The target was NT-9, a loop-helix-loop design with an NTF2 fold: GSHMSREEIRKVVEEYIRLLYTDPDQFKKAARDKLLSPDVRIEIGNYTFDSRNLDRFLDAMQEWASRYDRVEIRKVQVDGNHVRVEIELESNGKKWTFEIEVEVRNGKIKRIRQQVDPEYKKVVQNLWNNT

The starting minibinder had 64 residues: MKIVDIIYRIKYKSGKKKVLIFSYPGDEADELMEMGIPYKTAQALEADEDVEEVELIIRIRPAE

Backbone model:
């Protein structure tokens, strides 16, 4: 192996997602202190976040996560420093699925990219515009 | 409290499929993940000559 194994890269990404949905208070602290690079760049549809608005992003993610009681992290593909993962969220029997691409560098998340499918565009707009 | 299911979805070269599910409280799942146990288990399952692919899936749900 080189600097990080496939397992180590996957572990960082899965910890980020898992904490968000299991322990929101620890999520914000871990994201800020351990999991996200200081120069992280996050792109969700047309919305971009970085260190200047990271707290707003993390608060929005916590609010988003609070809407769902079941989460599945699956179809994880590691290619070099990039991880693609499918996340399925469920609330009241209704399921939503999306994919994110995450770049990991030096043990930390450097970039997150998510395309927003048309059926979720309004929900994502409402989340980010109201935060 | 949340429950974490560690799921191994196994596809055999024959085309047959099998699913193994192990459930833990979130803090115990954290410990297993830190030790790399689910990843090592998936690797061991993939080493079987009859196995084509193993997918590790993590599911988070409320306690029931």
């Amino acid at each position: 192996g080189s600097h990080m194994s496939r397992e180590e890269i996957r572990k960082v990404v899965e910890e980020y997602i898992r904490l968000l949905y299991t322990d929101p208070d620890q999520f914000k602290k871990a994201a800020r202190d351990k999991l996200l690079s200081p120069d992280v760049r996050i792109e969700i549809g047309n919305y971009t976040f970085d260190s200047r608005n990271l707290d707003r992003f993390l608060d929005a993610m916590q609010e988003w996560a609070s809407r769902y009681d079941r989460v599945e992290i699956r179809k994880v593909q590691v290619d070099g420093n990039h991880v693609r993962v499918e996340i399925e969220l469920e609330s009241n029997g209704k399921k939503w699925t999306f994919e994110i691409e995450v770049e990991v560098r030096n043990g930390k998340i450097k970039r997150i990219r998510q395309q927003v499918d048309p059926e979720y565009k309004k929900v994502v707009q409402n989340l980010w515009n109201n935060t | 409290m949340k429950i974490v299911d560690i799921i191994y979805r196994i596809k055999y070269k024959s085309g047959k499929k099998k699913v193994l599910i192990f459930s833990y409280p979130g803090d115990e799942a954290d410990e297993l993940m830190e030790m790399g146990i689910p990843y090592k288990t998936a690797q061991a399952l993939e080493a079987d000559e009859d196995v084509e692919e193993v997918e590790l899936i993590i599911r988070i749900r409320p306690a029931e």

The site combined a target strand, D69 to R74, with a helical face carrying E7, R10, K11, E14, E15, R18 and T22. The binder's third strand paired with the target strand through backbone hydrogen bonds from binder I58 and I60, while its first two helices met the helical face. All structures and binding outcomes here were computed, not measured in an experiment. Every swap was made in the binder, and "the parent sequence" means the best design up to that point.

## Mutant 1: L20→I and D27→P

Together, L20→I and D27→P were predicted to improve binding. Neither position 20, in the second strand, nor position 27, in the first helix, held a lasting target contact before or after, so the contacts did not explain the gain. Both swaps were carried forward.

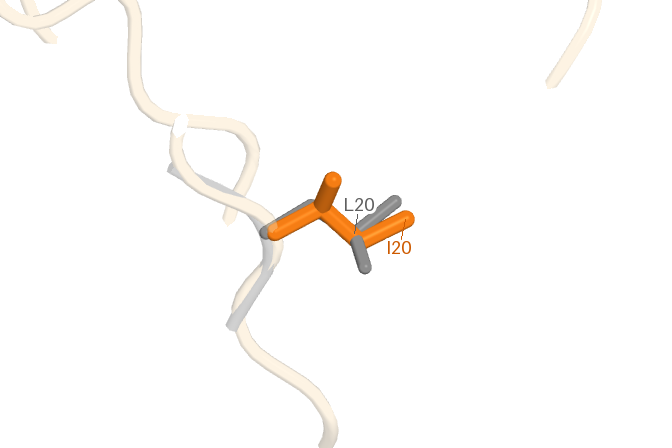
L20→I, with the old side chain gray and the new one orange; target residues, blue in close-ups, were too distant to draw. Only one of the repeated predictions is pictured each time, with dashes for its possible hydrogen bonds; a bond that most other predictions lack is treated as absent in the text.

## Mutant 2: R61→Y and P62→K

With R61→Y and P62→K in the third strand, predicted affinity was far lower. Tyrosine still lay against target R70 and removed a pairing of like charges. Lysine gave up proline's contact with target R70, stayed against D69, and hydrogen-bonded to the target backbone at Y21, A65, Y68 and D69. These seemingly favorable changes left the drop unexplained, and both swaps were discarded.

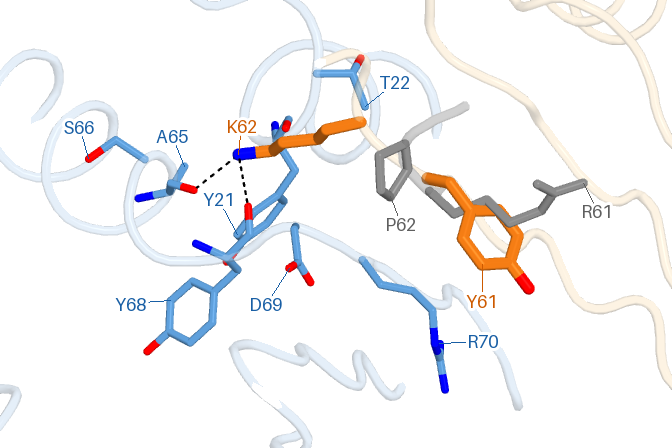
R61→Y and P62→K, with target residues including Y21, D69 and R70.

## Mutant 3: D30→N and A42→E

The mutant carrying D30→N and A42→E ranked better. In the first helix, aspartate's salt bridge to target R18 gave way to asparagine's hydrogen bonds with target R18 and T22. In the second helix, glutamate formed a salt bridge to target R10, which alanine had not reached. Binder E34 also gained a salt bridge to target K34. Either swap could have supplied the benefit, and both entered the parent sequence.

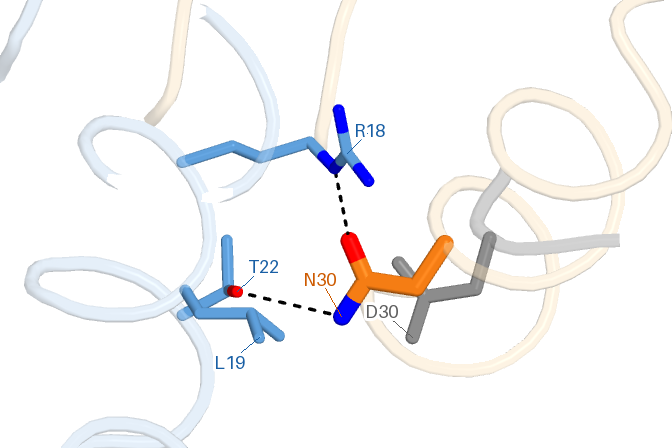
D30→N beside target R18, L19 and T22.

## Mutant 4: K16→R

K16→R left predicted affinity about the same. This second-strand position stayed positive and out of steady contact with the target. A salt bridge appeared between binder K40 and target E7 without evident benefit, and the parent sequence stood.

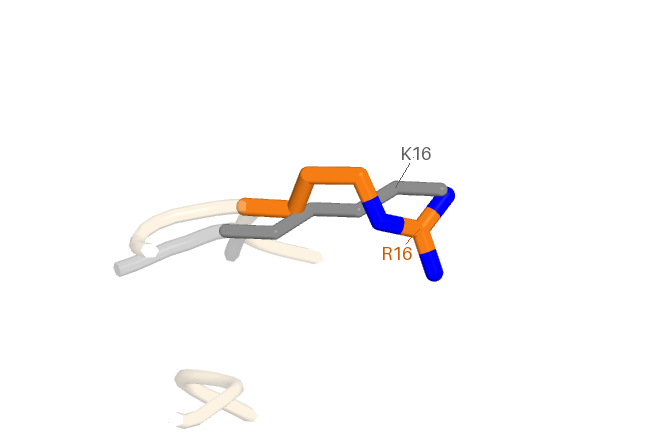
K16→R, with no target residue near enough to draw.

## Mutant 5: G26→A

The G26→A mutant was predicted to bind more tightly. Glycine, in the first helix, had made no persistent contact, whereas alanine rested against target T22. The added methyl group probably supplied useful packing, and alanine's greater preference for helices may also have helped. The swap was kept.

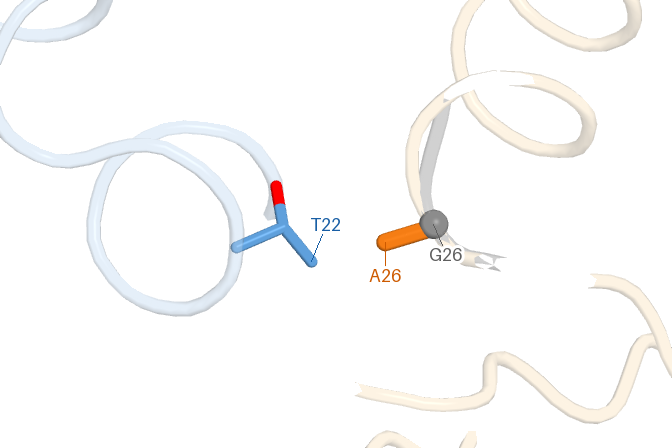
G26→A next to target T22.

## Mutant 6: M33→A

M33→A ranked level with the parent sequence and was not adopted. Methionine had reached from the first helix to lie along target R18, while alanine only grazed target K11 and R18. That packing was apparently dispensable.

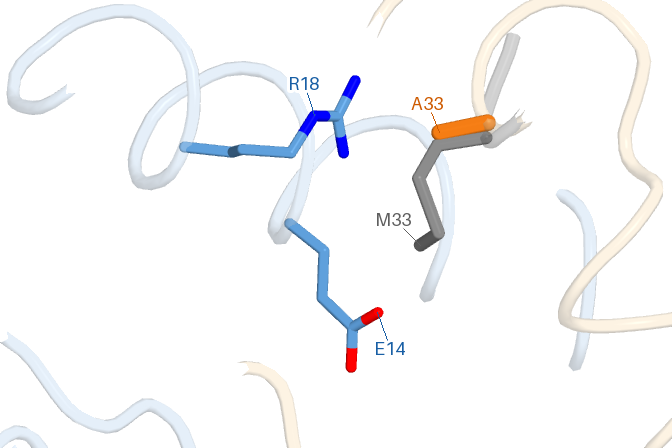
M33→A near target E14 and R18.

## Mutant 7: M33→A and Q43→R

Combining M33→A with Q43→R made little difference to predicted binding. Alanine again gave up most of the packing against target R18. In the second helix, arginine turned glutamine's hydrogen bond with target E7 into a salt bridge, with no apparent advantage. Neither swap was retained.

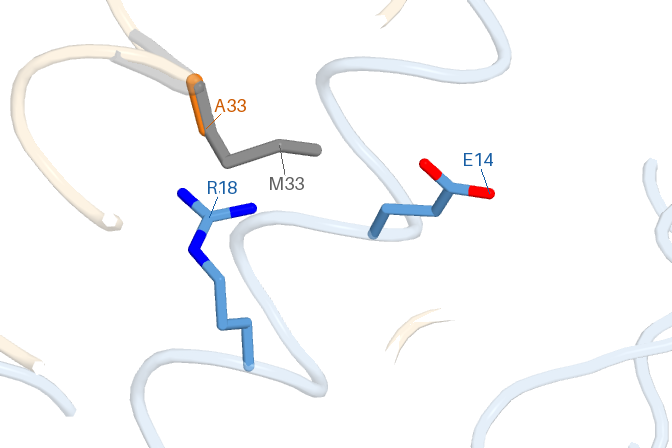
The M33→A swap of this pair, with target E14 and R18.

## Mutant 8: E28→I

Predicted affinity was essentially unchanged by E28→I. Neither the acidic nor the hydrophobic side chain engaged the target from this first-helix position, which plausibly explained the tolerance. The parent sequence kept glutamate.

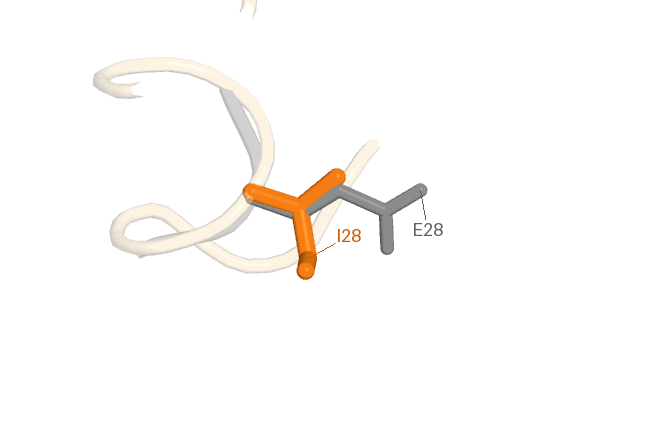
E28→I, with no target residue within drawing range.

## Mutant 9: E55→R

E55→R was predicted to impair binding severely and was dropped. Glutamate, in the third strand, had hydrogen-bonded to the backbone of target K75, whereas arginine merely leaned against that residue. Binder L56 also lost its backbone hydrogen bond and packing with target R10. Arginine cannot replace glutamate as a hydrogen-bond acceptor, and its charge near target R74 and K75 may have further unsettled this end of the strand.

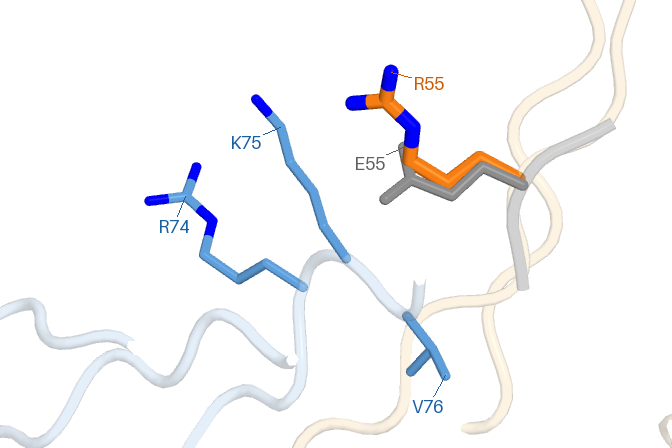
E55→R beside target R74, K75 and V76.

## Mutant 10: N30→T and E42→A

The N30→T and E42→A mutant was predicted to bind more weakly. Threonine preserved the hydrogen bond to target R18 but not the one to T22, and alanine removed the salt bridge to target R10. Either loss could have mattered, and the parent sequence stayed as it was.

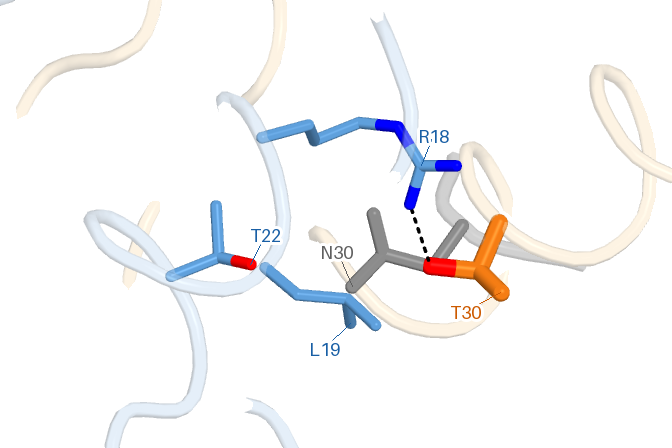
N30→T with target R18, L19 and T22.

## Mutant 11: M35→A

M35→A ranked about the same and was not taken up. Both side chains only brushed target K11 from the first helix, so shortening the methionine probably removed little from the interface.

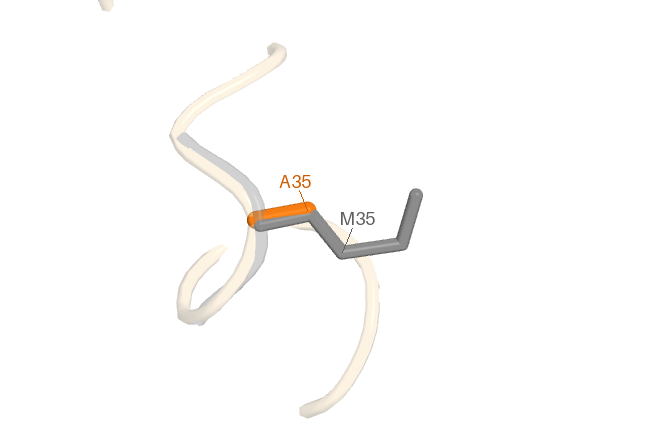
M35→A, with no target residue close enough to show.

## Mutant 12: E31→R and Q43→R

Pairing E31→R with Q43→R had no clear effect on predicted affinity. Position 31, in the first helix, lacked a stable target contact with either charge. Binder R43 again replaced the hydrogen bond to target E7 with a salt bridge, while binder L56 lost its backbone hydrogen bond to target R10. Both swaps were left behind.

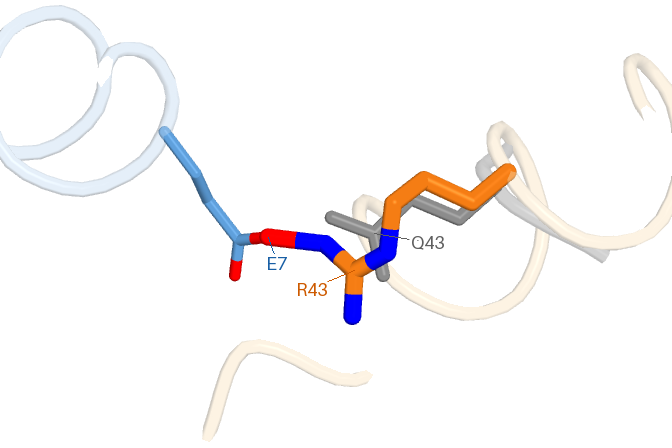
Q43→R near target E7.

## Mutant 13: N30→T and M33→D

N30→T with M33→D ranked worse and was discarded. Threonine again lost the hydrogen bond to target T22. Aspartate stayed against target R18, adding a salt bridge to it and a backbone hydrogen bond with target K11, but it brought negative charge close to target E15. Binder E34 also lost its salt bridge to target K34. Repulsion or the lost bonds may have outweighed the gains, though neither swap was tested alone.

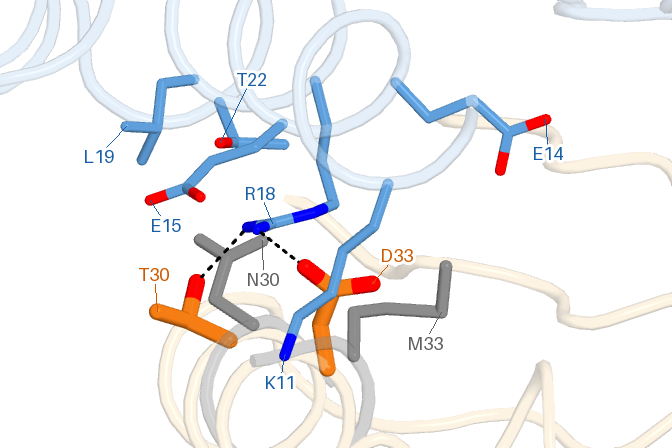
N30→T and M33→D, with target residues including K11, E15, R18 and T22.

## Mutant 14: E64→Q

After E64→Q, predicted binding was much as before. The terminal glutamate had formed a salt bridge with target R70 in the starting design but no longer held it in the parent sequence, so there was probably little to lose. Glutamine only skimmed that arginine and was not kept.

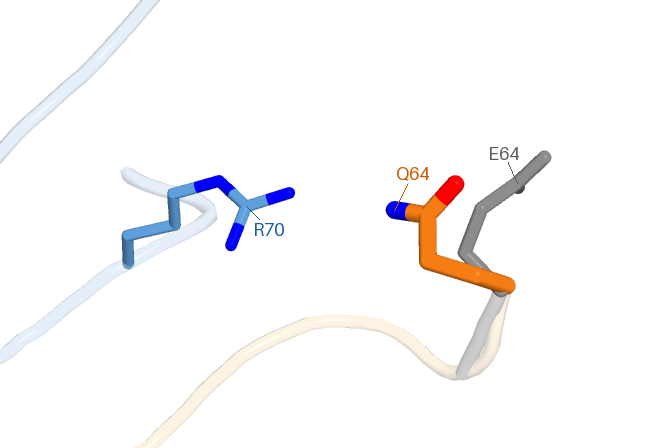
E64→Q near target R70.

## Mutant 15: Q43→R and P62→K

Q43→R plus P62→K ranked alongside the parent sequence, which was retained. This time binder R43 sat near the like-charged target R10 instead of bonding to E7. Binder K62 lost proline's contact with target R70 but stayed against D69 and paired with its backbone, while packing shifted at binder positions 59 to 61. Tolerance of lysine here suggested that mutant 2 had suffered from R61→Y or from that particular combination.

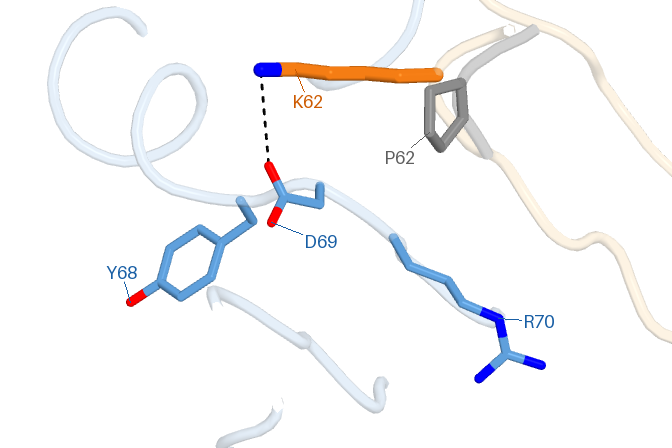
P62→K beside target Y68, D69 and R70.

## Mutant 16: R59→A

Predicted affinity was far lower with R59→A, and the swap was rejected. Alanine erased the third strand's salt bridge to target E72 and offered no replacement. Binder L56 also lost its hold on target R10, and binder Y39 its packing against target E7, suggesting that the arginine helped position the wider interface.

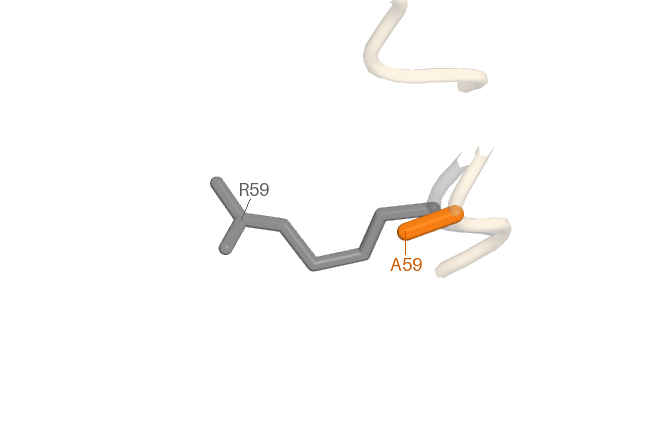
R59→A, with the old binder laid onto the new pose and no target residue near enough to draw.

## Mutant 17: Y39→S and R59→Y

The mutant with Y39→S and R59→Y was predicted to bind far more weakly. From the second helix, binder Y39 had spread across target E7, R10, K11 and E14 and hydrogen-bonded to E14; the small serine kept none of this. Tyrosine at position 59 lost the salt bridge to target E72, and binder L56 again let go of target R10. Since removing R59 alone had already been very costly, the share due to Y39→S remained unknown. Neither swap was kept.

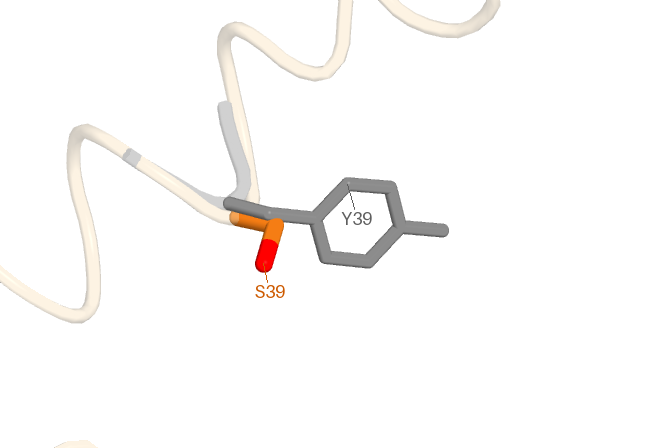
Y39→S, with the old binder overlaid on the new pose and no target residue within drawing range.

## The final design

The best design was mutant 5, carrying L20→I, G26→A, D27→P, D30→N and A42→E. It ranked far better than the start, and its interface was predicted with confidence.

Its sequence was: MKIVDIIYRIKYKSGKKKVIIFSYPAPEANELMEMGIPYKTEQALEADEDVEEVELIIRIRPAE

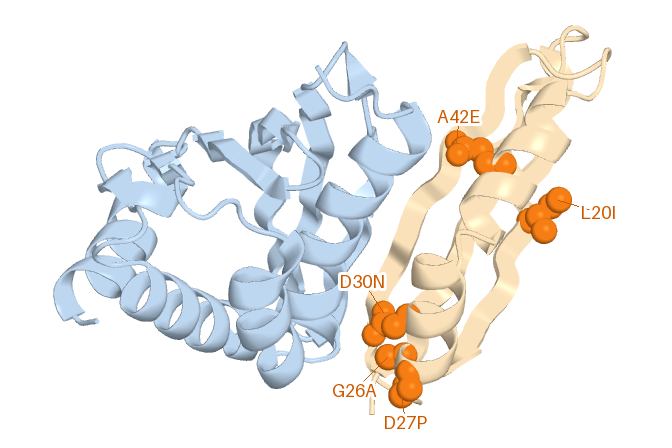
The whole final complex, with the target pale blue, the binder pale orange and the side chains that differ from the start as orange spheres.

## What this target wants

The predictions favored a binder strand whose I58 and I60 paired with and packed against target I73 and V71. The clearest side-chain needs lay along that strand: glutamate at 55 to accept a hydrogen bond from the backbone of target K75, and arginine at 59 to complement target E72.

On the helical face, they favored alanine over glycine at 26, against target T22. Asparagine at 30, bridging target R18 and T22, and glutamate at 42, facing target R10, were supported as a pair, as were binder I20 and P27 away from the interface. The broad aromatic contact of binder Y39 looked worth preserving, although it was never tested alone.

The swaps tried at 16, 28, 31, 35, 43 and 64, and alanine at 33, made little predicted difference. The predictions argued against reversing the charge at 55, removing the arginine at 59, combining tyrosine at 61 with lysine at 62, and pairing threonine at 30 with either alanine at 42 or aspartate at 33.